The target is a fibronectin type-III domain of human receptor-type tyrosine-protein phosphatase beta.

Target sequence: KVANLEANNNGRMRSLVVSWSPPAGDWEQYRILLFNDSVVLLNITVGKEETQYVMDDTGLVPGRQYEVEVIVESGNLKNSERCQGRTVPLAVL

Starting nanobody, numbered sequentially along the chain: DVQLQESGGGLVQAGGSLRLSCAASGSLSDFNIVGWWRQAPGKEREFVARIDQNGQELLADSVKGRFTISIDSAENTLALQMNRLKPEDTAVYYCFAERRSKYWGQGTQVTVSS

Predicted complex (target, then binder):
Amino acid sequence: KVANLEANNNGRMRSLVVSWSPPAGDWEQYRILLFNDSVVLLNITVGKEETQYVMDDTGLVPGRQYEVEVIVESGNLKNSERCQGRTVPLAVL
Amino acid sequence: DVQLQESGGGLVQAGGSLRLSCAASGSLSDFNIVGWWRQAPGKEREFVARIDQNGQELLADSVKGRFTISIDSAENTLALQMNRLKPEDTAVYYCFAERRSKYWGQGTQVTVSS
């Protein structure tokens, strides 16, 4: 499982930067899931050398809360962590 | 190096339809995300639709129910079917693909007259 999983908006209305620390041991890849209200919006895999994934071209909505899950995959073995992130709302309230 | 080439743009009357295609020099299945963005004159680039490597689709609220995104694996093309077009859909439409790097096409003009 990964450590220090965060999803930060960095002041952006349509972006989240997902970051983490690598797990102990051996693994093959990460799978990243994005949820809004329990609906899966994104399901991708990234390489084991990655420690972040920038969601700035994935269609995020300003001011919306998302849940991110990062799954460490090694064959049939999987361990995951989840966090929440919220994009910055529109300036015109 | 990945090259993306859009086609299918043009002039159409409001209420009409167009189908955009995007051909890629590499396999589309190798990308995390493929999709479409658009930019109207004097405006920022706007998200339209995308599909990820596991088939999860997302369309912008402004086009839901009117636009459909799809991948033709046999032809290795990304398509955007645009129905019930409105003048506000007028823009240059860009094909987009991402893996480690982000790749953009040159754009194709779509003009919707009232």

All structures and outcomes here come from computational prediction, not measurement, and real binding may differ.

## Candidate 1: positions 32, 50, 52 and 54

Changing the binder's asparagine 32 to threonine, arginine 50 to tryptophan, aspartate 52 to serine and asparagine 54 to glutamine gives a large predicted loss against the starting design, which is the first parent. In the parent, Asn32 rests on target Ile44, while Arg50, Asp52 and Asn54 in CDR2 hydrogen-bond to the target backbone at Leu41, Asn43 and Thr58. The candidate has no reliable pose, and no single replacement can be blamed.

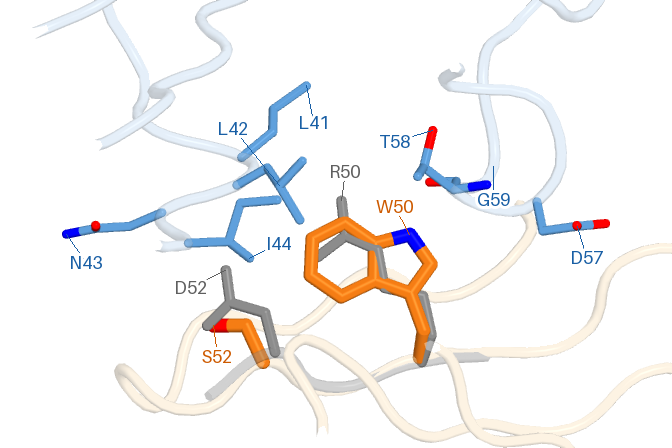
Arginine 50 to tryptophan and aspartate 52 to serine, overlaid on the parent's pose near target Leu41 to Ile44 and Thr58, with old side chains gray, new ones orange and target residues blue. These views use one predicted model apiece and draw its polar contacts as dashes; only those that persist from model to model count as bonds in the text.

## Candidate 2: position 101

Serine 101 to arginine, in the binder's CDR3, leaves the prediction essentially unchanged. Neither residue keeps a lasting contact with the target, so the added charge appears to have no partner.

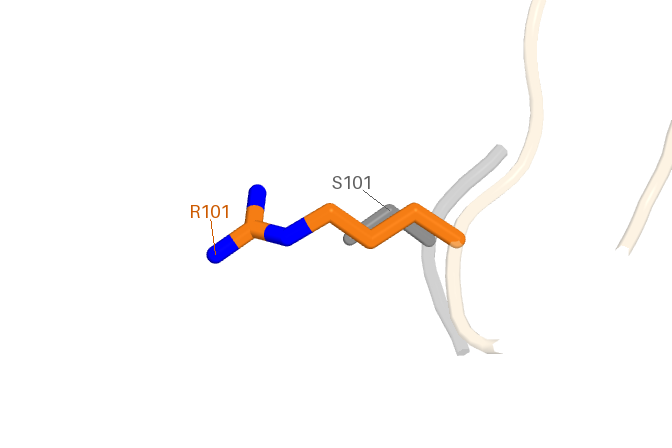
Serine 101 to arginine, with no target residue near enough to draw.

## Candidate 3: position 100

With CDR3 arginine 100 changed to lysine, the prediction holds level. Both positive side chains form a salt bridge with Glu50 in a target loop.

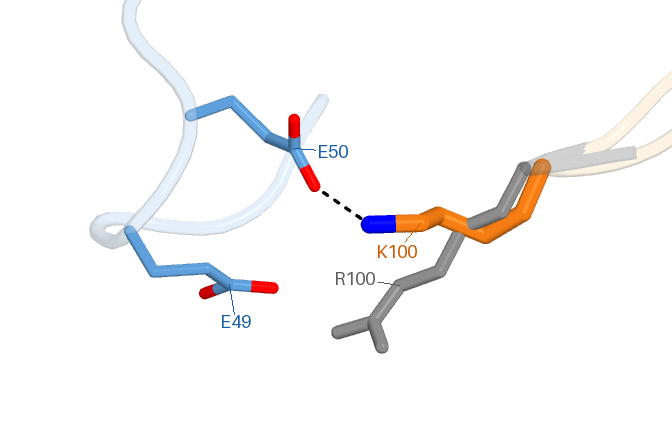
Arginine 100 to lysine beside target Glu49 and Glu50.

## Candidate 4: position 52

A large predicted loss follows from changing the binder's aspartate 52 to proline. Asp52 lies against the target strand from Leu42 to Ile44 and hydrogen-bonds to the backbone of Asn43. Proline has no polar side chain for such a bond and may also distort CDR2; the complex becomes uncertain.

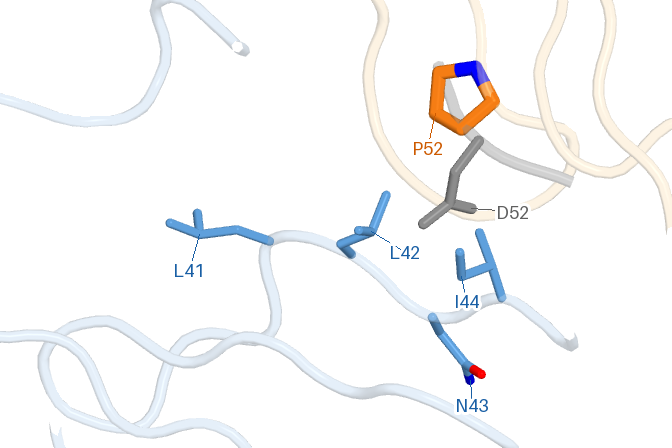
Aspartate 52 to proline beside target Leu41 to Ile44.

## Candidate 5: position 50

Replacing the binder's arginine 50 with serine brings a large predicted loss. Arginine bonds to the backbone of both target Leu41 and Thr58, linking a strand to a loop. Serine probably cannot span that gap, and no dependable pose emerges.

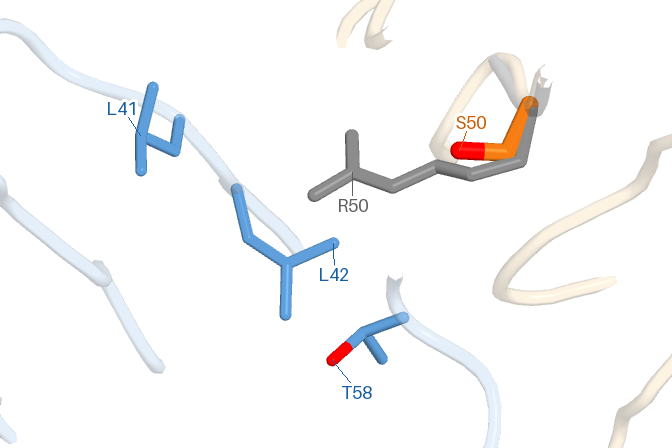
Arginine 50 to serine, overlaid on the parent's pose near target Leu41, Leu42 and Thr58.

## Candidate 6: position 52

Binder aspartate 52 to glycine is a large predicted loss, with no settled binding arrangement. Glycine adds flexibility where proline restricts it, yet they fare alike, which points to the missing aspartate side chain as the shared cause.

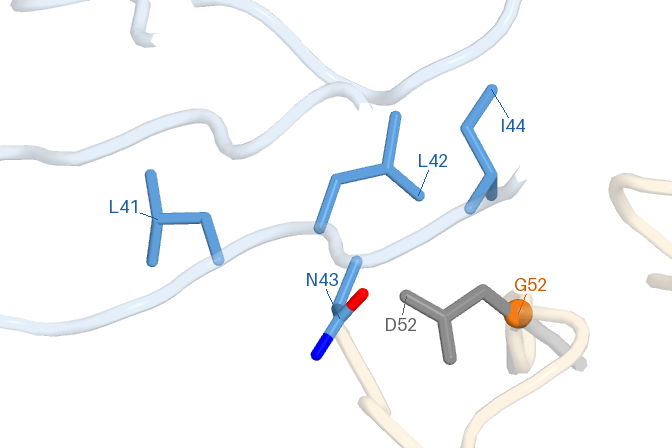
Aspartate 52 to glycine near target Leu41 to Ile44.

## Candidate 7: position 52

Changing the binder's aspartate 52 to asparagine produces a large predicted loss. Asparagine has nearly the same shape and can hydrogen-bond, but the model cannot place this candidate reliably. The carboxylate itself seems to matter, perhaps as a stronger acceptor for the backbone of target Asn43.

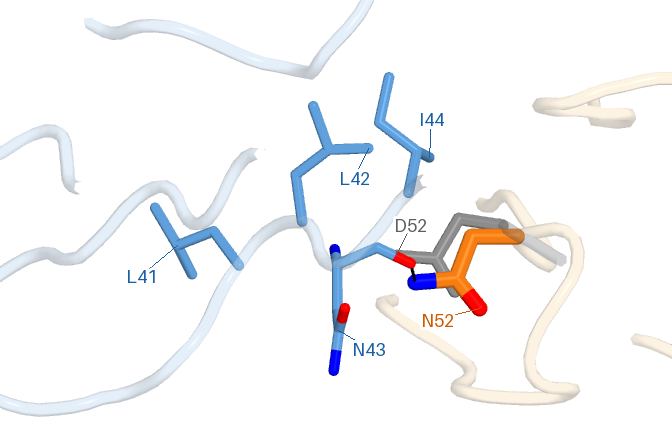
Aspartate 52 to asparagine alongside target Leu41 to Ile44.

## Candidate 8: positions 33, 54, 98 and 100

The binder takes isoleucine 33 to glutamate, asparagine 54 to tyrosine, glutamate 98 to phenylalanine and arginine 100 to histidine, for a large predicted loss. In the parent, Ile33 touches target Leu42 and Thr58, Asn54 bonds to target Asn43, Glu98 bonds to target Tyr53, and Arg100 pairs with target Glu50. A charge beside Leu42 could be costly, but with no trustworthy pose the cause stays open.

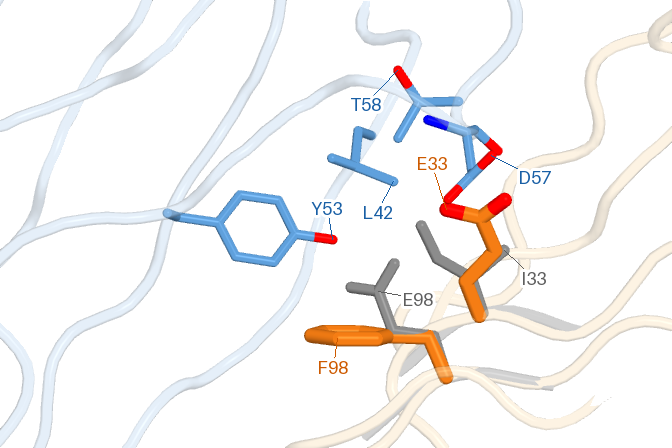
Glutamate 98 to phenylalanine and isoleucine 33 to glutamate, overlaid on the parent's pose near target Leu42, Tyr53, Asp57 and Thr58.

## Candidate 9: position 100

On its own, binder arginine 100 to histidine makes no appreciable predicted difference. The salt bridge to target Glu50 disappears with nothing in its place, so it seems dispensable. This replacement alone therefore does not explain candidate 8.

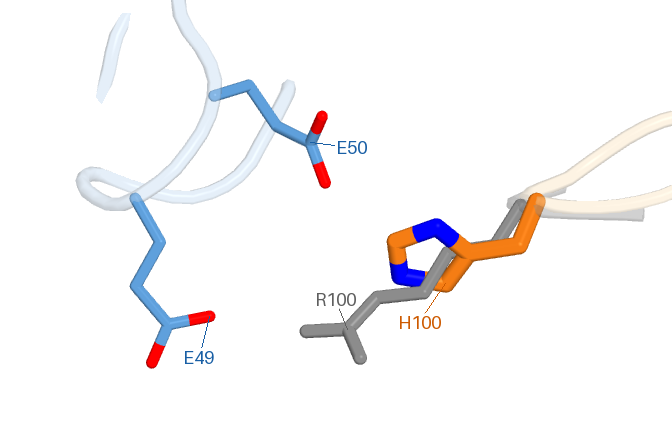
Arginine 100 to histidine near target Glu49 and Glu50.

## Candidate 10: position 32

Asparagine 32 to histidine, in the binder's CDR1, yields a predicted gain. Asparagine touches only target Ile44, whereas histidine also lies against Tyr53 and hydrogen-bonds to the backbone of Thr45. A flat ring with polar nitrogens plausibly suits this mix of nonpolar surface and exposed backbone. This candidate becomes the parent.

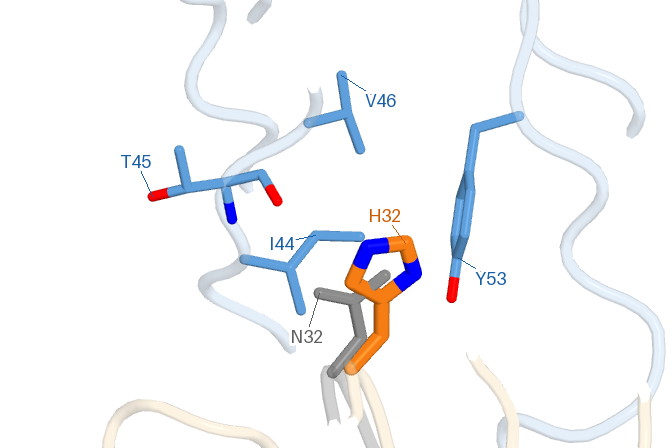
Asparagine 32 to histidine among target Ile44, Thr45, Val46 and Tyr53.

## Candidate 11: positions 32, 53, 58 and 96

Together, binder histidine 32 to arginine, glutamine 53 to phenylalanine, leucine 58 to phenylalanine and phenylalanine 96 to tyrosine cause a large predicted loss. Arg32 reaches target Val46 and forms a salt bridge with Glu50, but gives up Ile44 and Tyr53. Binder Phe58 trades target Gly59 for Leu41, and Tyr96 stays on target Asp57. Binder positions 32 and 53 both lose their bonds to the backbone of target Thr45, a possible cause that is not isolated here.

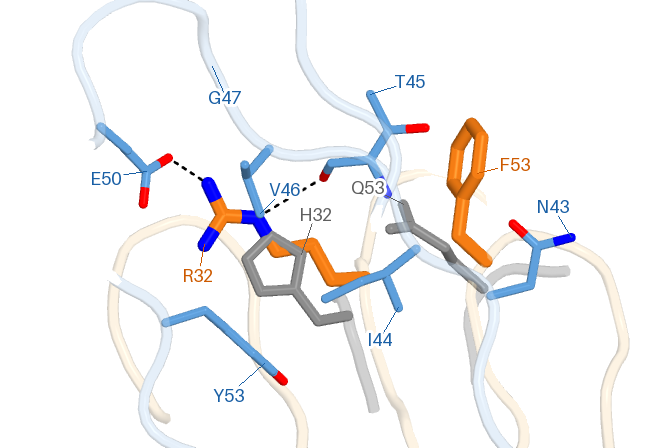
Histidine 32 to arginine and glutamine 53 to phenylalanine near target Ile44, Thr45, Val46, Glu50 and Tyr53.

## Candidate 12: positions 33, 53, 54 and 98

The predicted loss is large when the binder combines isoleucine 33 to leucine, glutamine 53 to phenylalanine, asparagine 54 to glutamine and glutamate 98 to phenylalanine. The phenylalanine side chains cannot hydrogen-bond to target Thr45 and Tyr53 as their predecessors do, and the other replacements reshape side chains that meet target Leu42 and Asn43. The pose is too uncertain to show which matters.

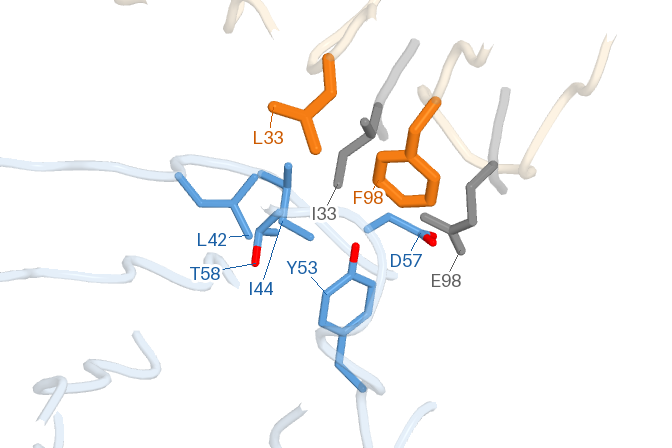
Isoleucine 33 to leucine and glutamate 98 to phenylalanine near target Leu42, Ile44, Tyr53, Asp57 and Thr58.

## Candidate 13: position 53

Shortening the binder's glutamine 53 to asparagine is neutral in the prediction. The smaller amide keeps the contact with target Ile44 and the bond to the Thr45 backbone, and now also rests on Thr45. Either length appears to serve, and the parent keeps glutamine.

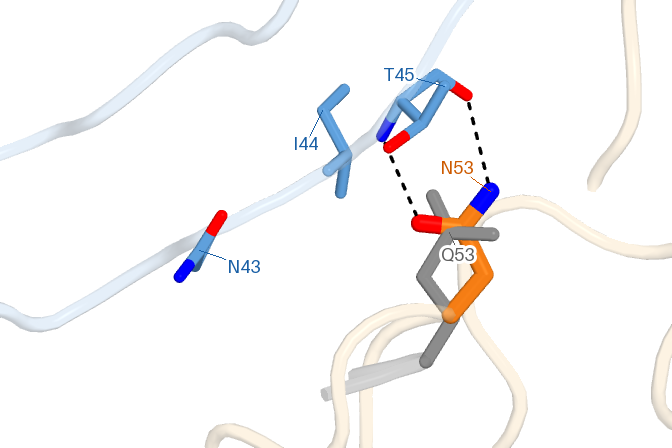
Glutamine 53 to asparagine beside target Asn43, Ile44 and Thr45.

## Candidate 14: position 50

Binder arginine 50 to valine results in a large predicted loss. Valine only grazes target Leu42, Asp57 and Thr58, and the bonds to the Leu41 and Thr58 backbone are gone. As with serine, a short side chain seems unable to replace arginine's reach and hydrogen-bond donors.

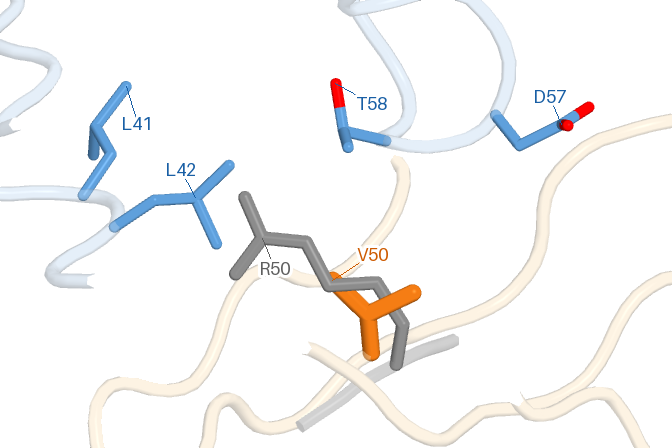
Arginine 50 to valine near target Leu41, Leu42, Asp57 and Thr58.

## Candidate 15: position 58

Neither gain nor loss is predicted for leucine 58 to valine in the binder's CDR2. The contact moves from target Gly59 to Leu41, apparently an even exchange, and the parent is retained.

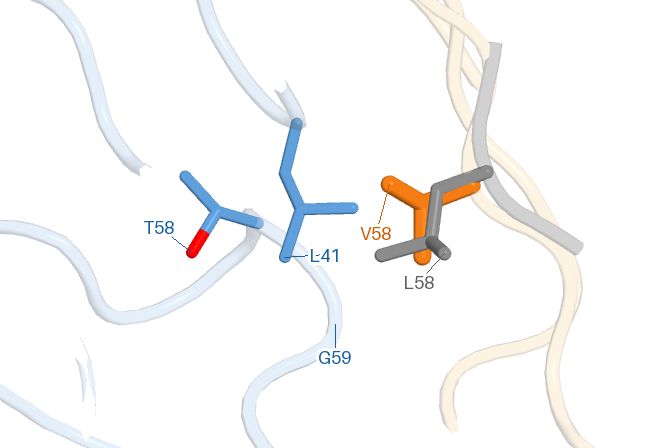
Leucine 58 to valine near target Leu41, Thr58 and Gly59.

## Candidate 16: position 50

Changing the binder's arginine 50 to tyrosine leads to a large predicted loss, without a credible pose. Tyrosine is large and has a hydroxyl, so bulk and a lone donor seem insufficient. Taken with serine and valine, it suggests that the target backbone at Leu41 and Thr58 needs arginine's guanidinium group on its flexible stalk.

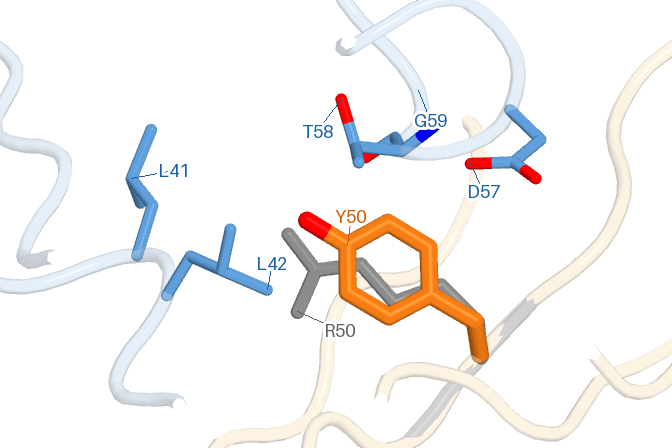
Arginine 50 to tyrosine, overlaid on the parent's pose near target Leu41, Leu42 and Asp57 to Gly59.

## Candidate 17: positions 53, 56, 98 and 102

Binder glutamine 53 to asparagine, glutamine 56 to leucine, glutamate 98 to lysine and lysine 102 to threonine together deliver a predicted gain. All are carried into the new parent.

In CDR2, Asn53 keeps the bond to the backbone of target Thr45. Leu56 puts a nonpolar side chain on target Val40, Leu41 and Leu42, where glutamine sat, and extends the contact to Asn43.

In CDR3, the starting design holds Glu98 close to the like charges of target Asp56 and Asp57. Lys98 instead forms a salt bridge with Asp56, bonds to the backbone of target Val54 and lies against Tyr53 and Thr58, though it drops glutamate's bond to Tyr53. Binder Thr102 gives up lysine's salt bridge to target Asp56 and hydrogen-bonds to Asp57.

Better charge matching and nonpolar packing are plausible explanations, but only Asn53 has been tried alone, with no effect, so credit cannot be assigned.

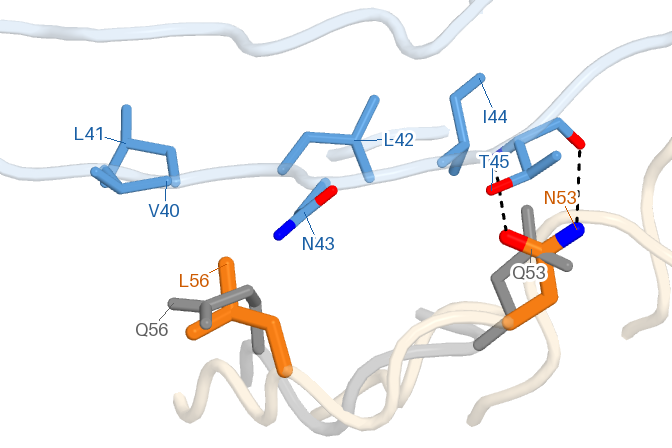
Glutamine 56 to leucine and glutamine 53 to asparagine along target Val40 to Thr45.

## Candidate 18: positions 50, 53, 100 and 102

A large predicted loss accompanies binder arginine 50 to histidine, asparagine 53 to tyrosine, arginine 100 to asparagine and threonine 102 to histidine. In the parent, these positions bond to target Leu41, Thr58, Thr45, Glu50 and Asp57; the candidate has no well-defined pose. Losing Arg50 is the likeliest cause given the single replacements there, though the others may contribute.

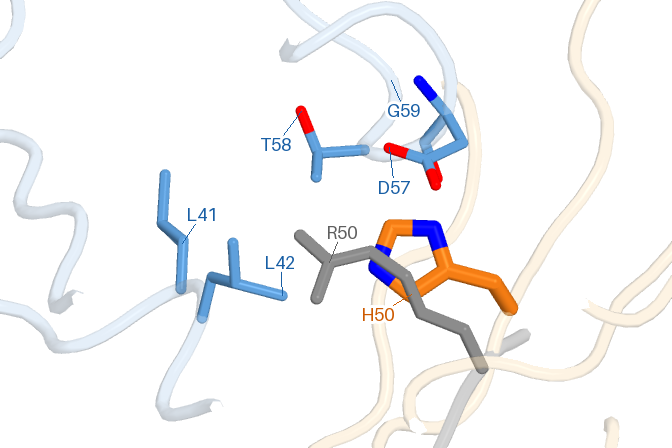
Arginine 50 to histidine near target Leu41, Leu42 and Asp57 to Gly59.

## Candidate 19: position 58

Binder leucine 58 to valine leaves the prediction about where it is. Leucine only brushes target Leu41 in this parent, and valine sits more fully against it without evident benefit. Leucine stays.

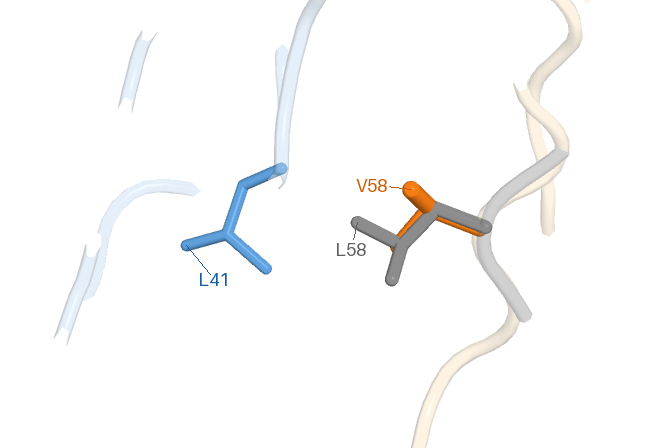
Leucine 58 to valine beside target Leu41.

## What the target favors

The best design is candidate 17, a large predicted gain over the start with a confidently modelled interface. It carries His32, Asn53, Leu56, Lys98 and Thr102.

Final sequence: DVQLQESGGGLVQAGGSLRLSCAASGSLSDFHIVGWWRQAPGKEREFVARIDNNGLELLADSVKGRFTISIDSAENTLALQMNRLKPEDTAVYYCFAKRRSTYWGQGTQVTVSS

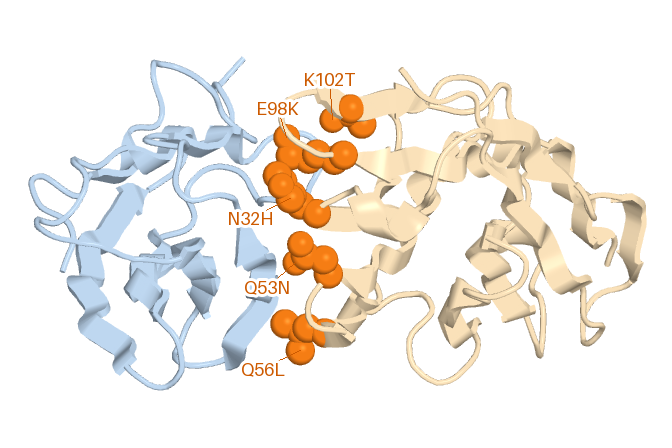
The final complex, with the target pale blue, the binder pale orange and side chains that differ from the start as orange spheres.

The predictions favor a binder that hydrogen-bonds to the exposed backbone of the target strand from Leu41 to Thr45. Binder Arg50 and Asp52 appear central, since every single replacement of either is a large predicted loss. Amides at binder positions 53 and 54 continue the bonding along Asn43 and Thr45.

Around these bonds, the predictions favor histidine at binder position 32 against target Ile44, Val46 and Tyr53, and the best design places nonpolar Ile33 and Leu56 along the same strand. It meets the target's acidic Asp56 and Asp57 with positive Lys98 and polar Thr102, supported by framework Trp37 and Trp104. Leu56, Lys98 and Thr102 are favored only as a group.

Binder positions 58, 100 and 101 tolerate the single replacements tried, and a salt bridge to target Glu50 seems to add little. Aromatic residues at binder position 53 and phenylalanine at 98 deserve caution, although they appear only in combinations. Above all, the predictions argue against giving up Arg50 or Asp52, even for a match as close as asparagine for aspartate.